# Design review: a minibinder against a bacterial HicB family antitoxin

The surface covered by the binder consisted of a helical stretch of the target, the strands beside it and their neighbouring loops. It mixed acidic side chains with nonpolar and uncharged polar ones. The target was a HicB family antitoxin from a bacterial type II toxin-antitoxin system, possibly a single domain of the full protein.

Target sequence: MLYRIPLVFTPQPEGGYTVTSPVLPELITEGDTLEEANANVRDALDAVLELYAEQRRPLPAGIAVPAQGEVVWSDSLVPCR

Starting minibinder, 78 residues: SPYLSPALIRRHLAFQGAPSISVEPVLRYLVEEPGSKGRPRERARAVAADGRRYIVTIIYYEEDPRRQVVSARPEPPQ

The two are predicted to dock like this:
Amino acid sequence: MLYRIPLVFTPQPEGGYTVTSPVLPELITEGDTLEEANANVRDALDAVLELYAEQRRPLPAGIAVPAQGEVVWSDSLVPCR
Amino acid sequence: SPYLSPALIRRHLAFQGAPSISVEPVLRYLVEEPGSKGRPRERARAVAADGRRYIVTIIYYEEDPRRQVVSARPEPPQ
């Protein structure tokens, strides 16, 4: 099962990014660089999913990706060299 | 508790759009239970300024205590 989670990267005045999701209010993390923020998002997301399972809460509608037969699109943020 | 910070909880409640009117959680006690994947967690009751009560669950996803997931949900009536 795949989930497509929209993310918002907000630049911080001191440098780095705060990362939130409009569909997962509990997902709040940050990083001093884009690379660090992306890594922290993966760890924070795993913890949010554990929280939902523990609380027996359904995940938001519309983020599940169909399991078969469809192209899955995605985006990636990478630093410019 | 080094893991349970009223300021961090208040920050998370604001981002989650919790009850906006003068919400200032007051943490009463801590209950630690291991999760299904063994991540450390804390659970507490918070009381907002308007008297509404919440169950706050905090899961720590890294060794740094600033790396946490916070959920605040209305406490069921007793």
């Amino acid at each position: 099962m795949l989930y497509r989670i929209p993310l918002v990267f907000t630049p911080q005045p001191e440098g780095g990014y705060t990362v939130t999701s409009p569909v997962l209010p509990e997902l709040i993390t940050e990083g001093d660089t884009l690379e660090e923020a992306n890594a922290n998002v993966r760890d924070a997301l795993d913890a949010v999913l554990e929280l939902y399972a523990e609380q027996r809460r359904p995940l938001p509608a519309g983020i599940a990706v169909p399991a078969q037969g469809e192209v899955v699109w995605s985006d990636s943020l990478v630093p410019c060299r | 508790s080094p893991y349970l910070s009223p300021a961090l909880i208040r920050r998370h409640l604001a981002f989650q759009g919790a009850p906006s009117i003068s919400v200032e959680p007051v943490l009463r006690y801590l209950v630690e239970e291991p999760g299904s994947k063994g991540r450390p967690r804390e659970r507490a009751r918070a009381v907002a300024a308007d008297g509404r009560r919440y169950i706050v669950t905090i899961i720590y996803y890294e060794e740094d205590p600033r790396r946490q997931v916070v959920s605040a949900r209305p406490e069921p009536p007793q």

All structures, and all gains, losses and neutral effects described here, were computed rather than measured. A script chose the binder mutations, and each candidate was built on the best design so far and compared with it.

## 1. H to Y at position 12

The mutation H to Y at position 12 was flagged as probably binding more loosely than the starting design. It put a larger aromatic ring in the binder's first helix. Neither version could be placed reliably on the target, so contacts offered no explanation. The starting design was kept.

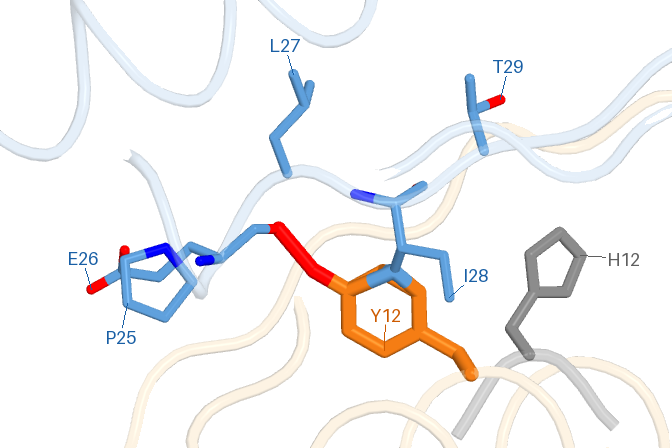
H to Y at position 12 near target residues P25 to T29, with the old binder laid onto the new pose, the old side chain gray, the new one orange and target residues blue. Only one of the repeated predictions is pictured each time, with dashes for its possible hydrogen bonds; the text follows the consensus of the predictions, so the two can differ.

## 2. P to D at position 25

With P to D at position 25, the predicted verdict for binding was improvement. The binder now had a credible placement, although the new aspartate in its second helix made no consistent contact with the target. The benefit may have been indirect, since replacing proline restores a backbone amide hydrogen and relaxes local geometry. This candidate became the best design so far.

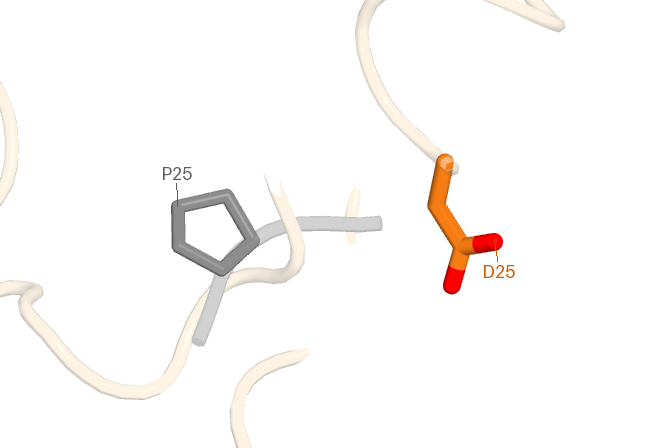
P to D at binder position 25, with the old binder laid onto the new pose and no target residue near enough to draw.

## 3. R to Y at position 11, R to E at position 39

In the mutant with R to Y at position 11 and R to E at position 39, predicted binding was greatly diminished. Binder R11 had rested against target I28, while loop residue R39 had formed salt bridges with target D46 and E50 and touched A47. The candidate had no dependable placement. Glutamate facing those acids plausibly caused repulsion, though the two mutations were not separated. Both were dropped.

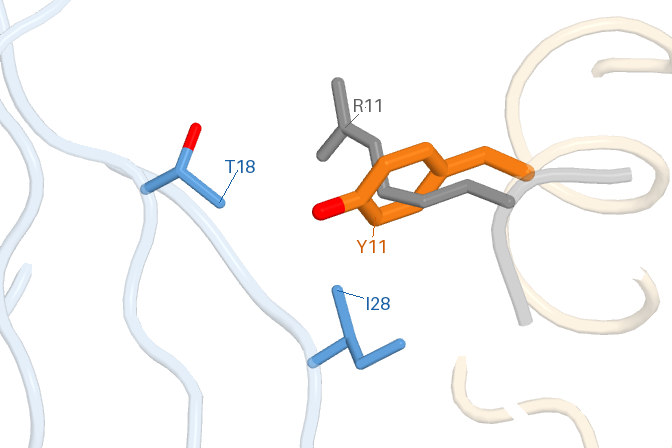
R to Y at position 11, beside target T18 and I28.

## 4. H to F at position 12, R to K at position 39

Combining H to F at position 12 with R to K at position 39 was predicted to give much looser binding than the best design so far. Binder H12 had lain against target I28, and R39 had paired with target D46 and E50, but the docking now became uncertain. Keeping the positive charge was not enough in this pair. Lysine may have lacked arginine's spread of hydrogen bonds, or phenylalanine may have fitted poorly. Neither was kept.

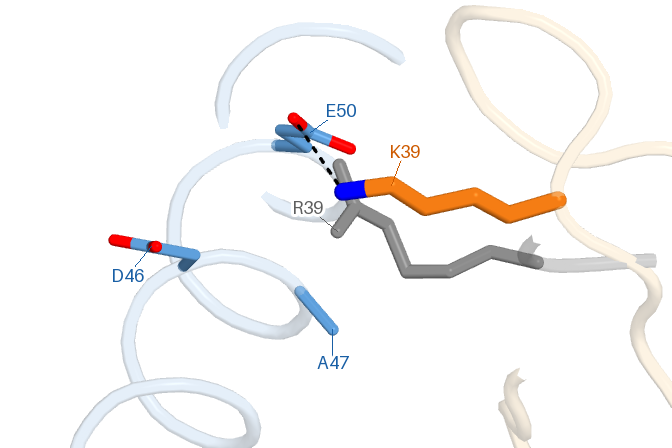
R to K at position 39, facing target D46, A47 and E50.

## 5. R to Y at position 11, S to K at position 71

When R to Y at position 11 and S to K at position 71 were introduced, the computed verdict was severe impairment. Binder R11 had touched target I28, and S71, in the third strand, had sat against target E26 and L51. No trustworthy arrangement remained. A long lysine may have crowded the serine's site, but the tyrosine could equally have been responsible. The pair was discarded.

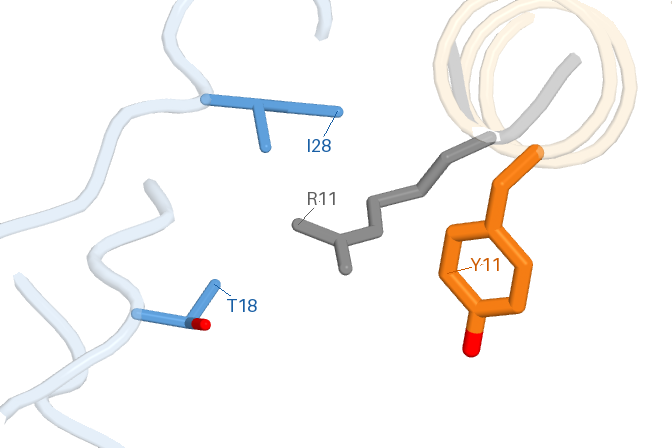
R to Y at position 11 near target T18 and I28, with the candidate laid onto the earlier design's pose.

## 6. R to Y at position 39, I to F at position 59

The mutant with R to Y at position 39 and I to F at position 59 showed diminished binding in the prediction. Tyrosine could not supply the charge that binder R39 had offered target D46 and E50. Phenylalanine added bulk in the second strand, where I59 had met target A47 and L51. Either could have unsettled the complex, whose geometry became doubtful, and neither was carried forward.

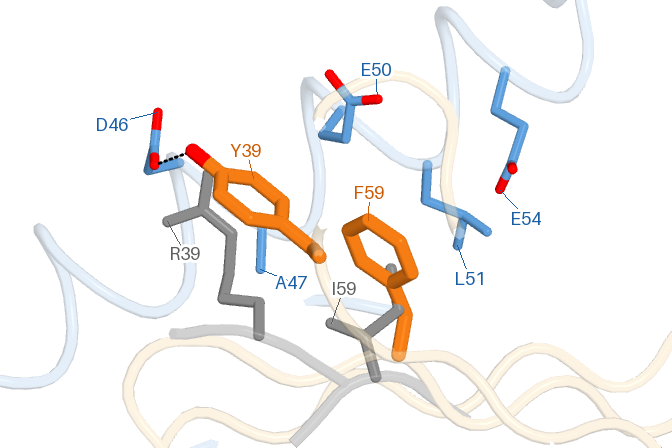
R to Y at position 39 and I to F at position 59, with target D46, A47, E50, L51 and E54.

## 7. R to H at position 66, V to F at position 69

The pair R to H at position 66 and V to F at position 69 was expected to bind far more loosely. Binder R66 had formed salt bridges with target D32 and E36, lain along E30 and made a backbone hydrogen bond to T29. Binder V69 had nestled against target A44 and V48. The candidate lacked a clear binding mode and was dropped. Histidine was perhaps too short and too weakly charged, or phenylalanine too large.

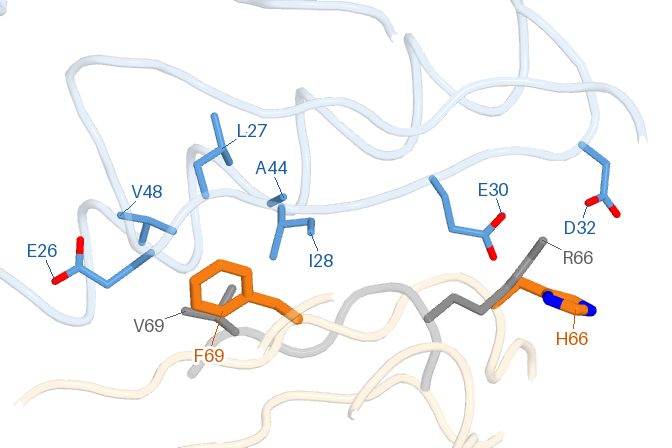
R to H at position 66 and V to F at position 69, with target residues including E30, D32, A44 and V48.

## 8. H to I at position 12

With H to I at position 12 alone, the predicted verdict was a large impairment. Histidine had contacted target I28, and with isoleucine the binder could no longer be positioned with confidence. A nonpolar neighbour did not, it seemed, call for a nonpolar replacement. Histidine's compact, polar ring may have mattered, which would also fit the tyrosine and phenylalanine candidates. Binder H12 stayed.

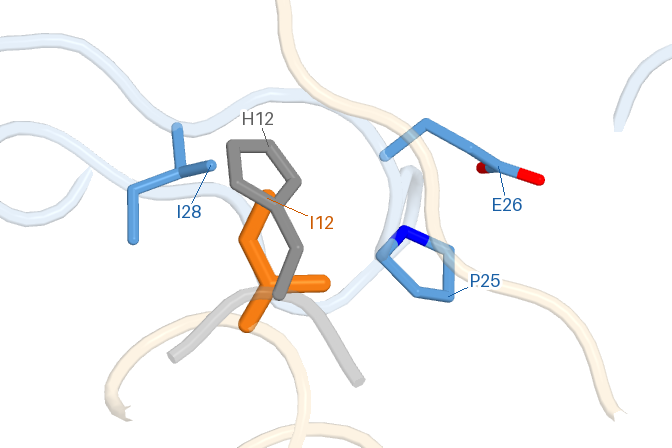
H to I at position 12, near target P25, E26 and I28.

## 9. R to Q at position 66, R to F at position 67

In the mutant with R to Q at position 66 and R to F at position 67, modelled binding fell sharply. Binder R66 had paired with target D32 and E36, while R67 had leaned on target N40 and formed a salt bridge with D43. Removing both charges from a loop facing acids probably explained the loss of a reliable placement, although their shares were unknown. Both arginines were retained.

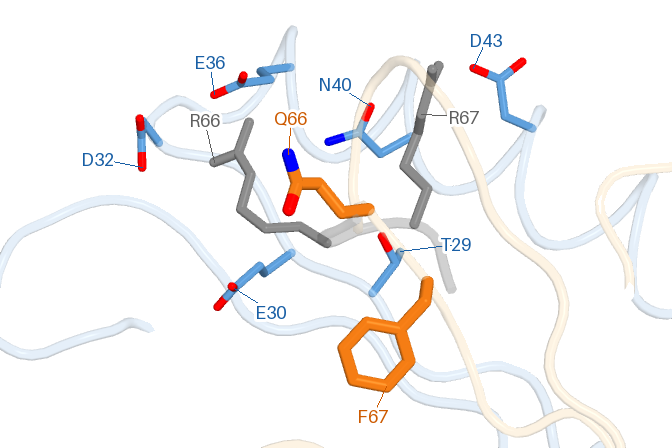
R to Q at position 66 and R to F at position 67, laid onto the earlier design's pose near target D32, E36, N40 and D43.

## 10. S to T at position 71

The mutation S to T at position 71 was flagged in the prediction as far looser than the best design so far. Serine had fitted against target E26 and L51, whereas threonine left the docking unresolved. Threonine adds only a methyl group, so space may have been tight in this particular design, but the contacts did not explain so large a loss. The candidate was set aside.

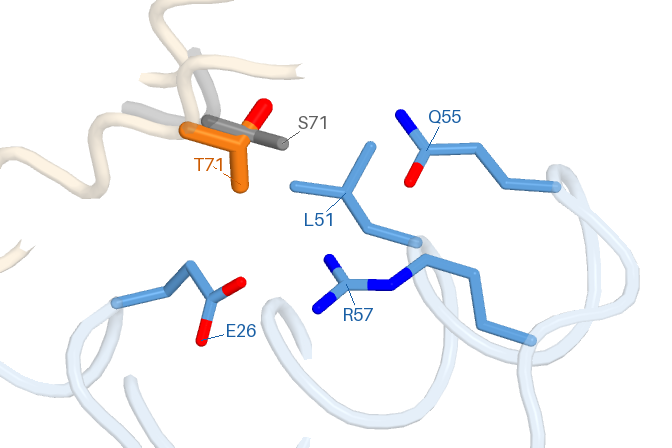
S to T at position 71, among target E26, L51, Q55 and R57.

## 11. R to L at position 11, R to A at position 41

Once R to L at position 11 and R to A at position 41 were introduced, the computed verdict was heavy impairment. Binder R41, in the first strand, had formed salt bridges with target E50 and E54, which alanine could not replace. Leucine also altered the side chain that had met target I28, so the cause remained ambiguous. No convincing complex emerged, and neither mutation was kept.

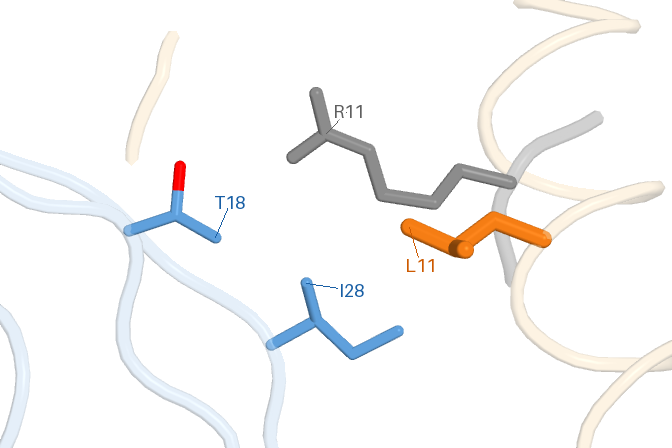
R to L at position 11 near target T18 and I28, with the candidate laid onto the earlier design's pose.

## 12. Q to S at position 16, R to P at position 67

The mutant with Q to S at position 16 and R to P at position 67 had greatly diminished predicted binding. Binder Q16 had reached from the first helix to target P25 and E26, possibly too far for serine. Proline removed the charge that had paired with target D43 and may also have distorted the binder's loop. The placement became uncertain, and both mutations were rejected.

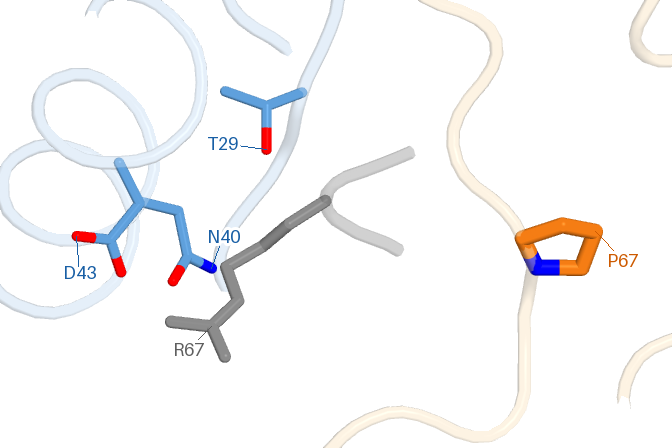
R to P at position 67, laid onto the earlier design's pose beside target T29, N40 and D43.

## 13. Q to M at position 68, R to F at position 73

Together, Q to M at position 68 and R to F at position 73 were predicted to give far tighter binding. Binder position 68 only grazed target I28 before and after. In the third strand, binder R73 had sat against target R57, bringing positive charges together, whereas F73 lay against target Y52, Q55 and R57.

Trading repulsion for aromatic packing was the likelier explanation, although no candidate isolated it. Elsewhere, binder R39 gained a salt bridge with target D43, and binder F15 lost contact with target P25. Both mutations were carried forward.

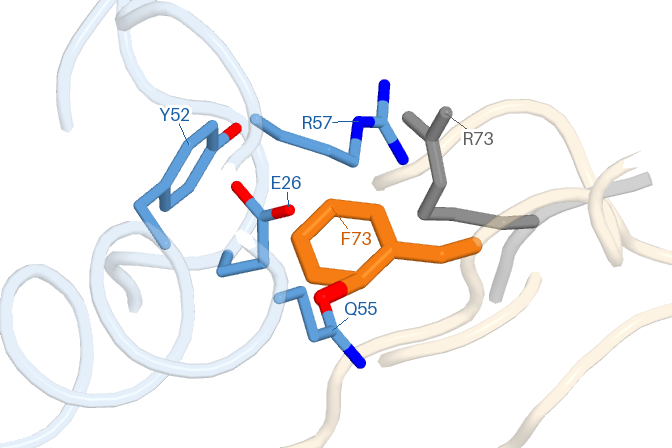
R to F at position 73, with target E26, Y52, Q55 and R57.

## 14. I to V at position 59, S to T at position 71

With I to V at position 59 and S to T at position 71, the modelled verdict was improvement. Binder I59 had pressed on target L51, which the shorter valine only brushed. Meanwhile, binder S71 had by this stage only skimmed target E26 and L51, and threonine made fuller contact with both.

The same threonine had been strongly disfavored in candidate 10. The smaller valine may have made room around target L51, or the mutations of candidate 13 may have shifted the fit. This candidate became the best design so far.

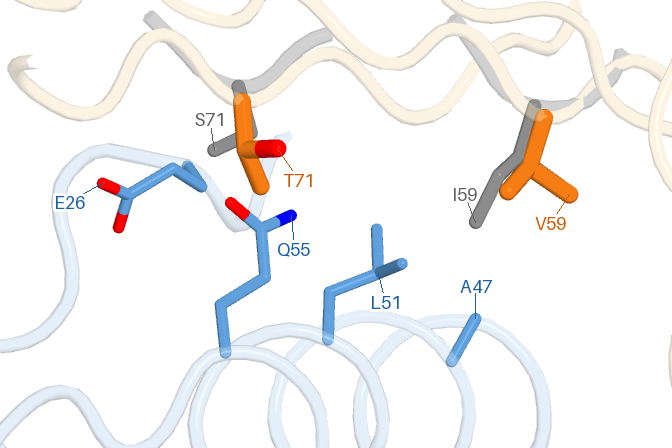
I to V at position 59 and S to T at position 71, around target E26, A47, L51 and Q55.

## 15. F to N at position 15

In the mutant with F to N at position 15, predicted binding was roughly preserved. Phenylalanine in the binder's first helix had covered target T20 and I28. Asparagine kept the I28 contact and hydrogen bonded to the backbone of target P25, perhaps offsetting the lost packing. With no clear gain, binder F15 was retained.

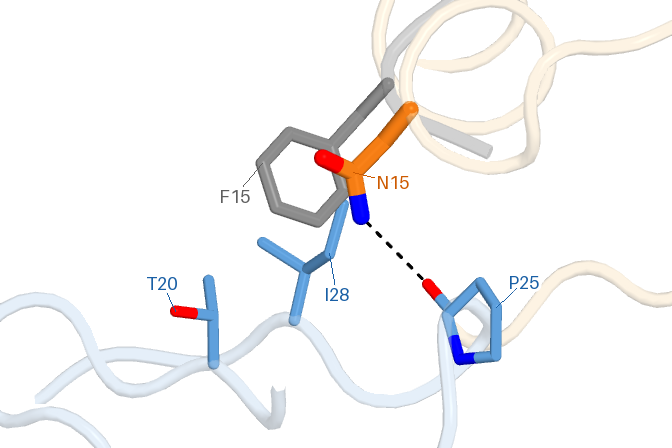
F to N at position 15, beside target T20, P25 and I28.

## 16. H to I at position 12

On the updated design, H to I at position 12 was again predicted to bind far more loosely. Histidine had still rested on target I28, and isoleucine again left no reliable placement. The preference had survived the intervening mutations, suggesting a local need for histidine's shape or polarity. Binder H12 remained.

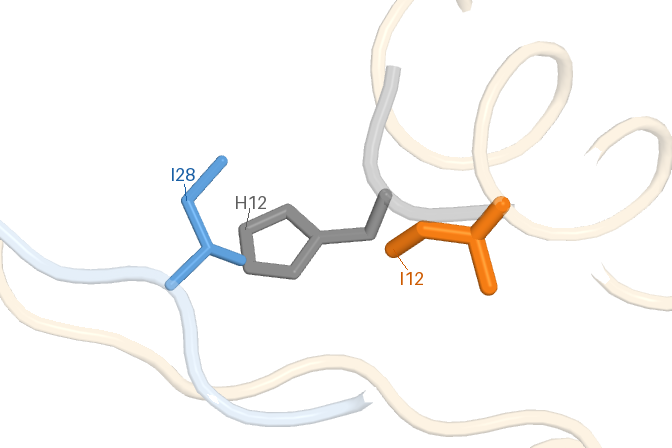
H to I at position 12 next to target I28, with the candidate laid onto the earlier design's pose.

## 17. V to Y at position 70, T to Y at position 71

When V to Y at position 70 and T to Y at position 71 were introduced, the predicted verdict was severe impairment. Binder V70 had scarcely reached target E26, while T71 had fitted against E26 and L51. The candidate had no well-defined docking, possibly because one or both large rings held the third strand away from the target. Neither was kept.

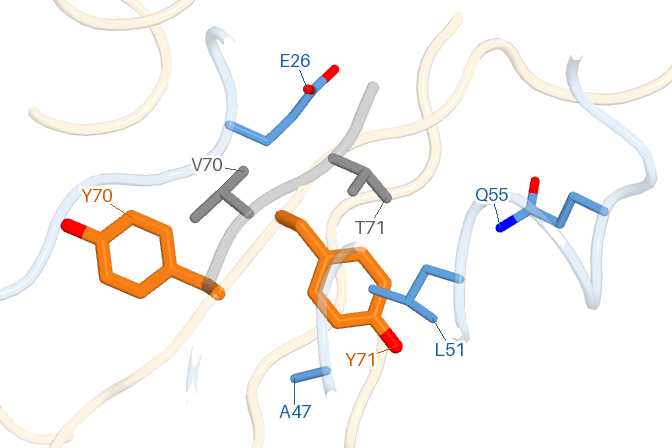
V to Y at position 70 and T to Y at position 71, laid onto the earlier design's pose with target E26, A47, L51 and Q55.

## The resulting design and the target's preferences

Candidate 14 was the best overall, with a confidently modelled interface and predicted binding far better than the start. It carried P to D at position 25, I to V at position 59, Q to M at position 68, S to T at position 71 and R to F at position 73.

Final sequence: SPYLSPALIRRHLAFQGAPSISVEDVLRYLVEEPGSKGRPRERARAVAADGRRYIVTIVYYEEDPRRMVVTAFPEPPQ

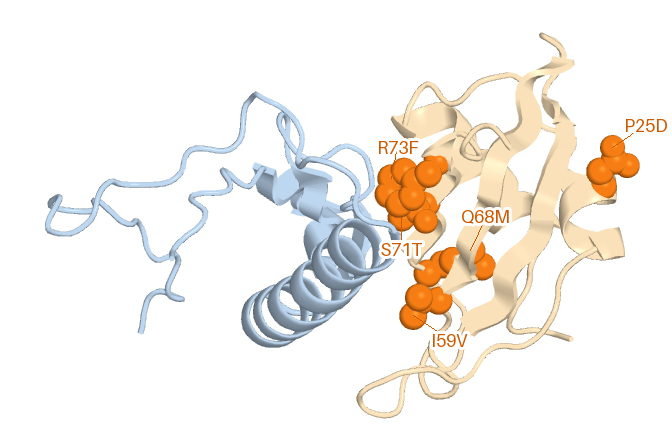
The whole final complex, with the target pale blue, the binder pale orange and side chains that differ from the start as orange spheres.

The predictions favored long, positive side chains over the target's acids. Binder R39 paired with target D43, D46 and E50, binder R41 with target E54, binder R66 with target D32, and binder R67 with target D43. Every candidate replacing one of these fared worse, though each carried a second mutation. Binder K37 and R43 added salt bridges, and S36, T57 and Y61 added hydrogen bonds, but none was varied.

At the target's nonpolar positions, the predictions favored modest side chains: binder V69 against target A44 and V48, and binder T71, accompanied by V59, at target L51. An aromatic ring at binder position 73 appeared to suit target Y52, Q55 and R57. In the binder's first helix, H12 was preferred against target I28, Q16 covered target P25 and E26, and position 15 accepted phenylalanine or asparagine. Away from the interface, aspartate was favored over proline at binder position 25.

The predictions argued against replacing binder H12, removing positive charge opposite the acids, placing it beside target R57, or putting bulky residues at binder positions 59 and 69 to 71. Even a small mutation at position 71 depended on the rest of the design.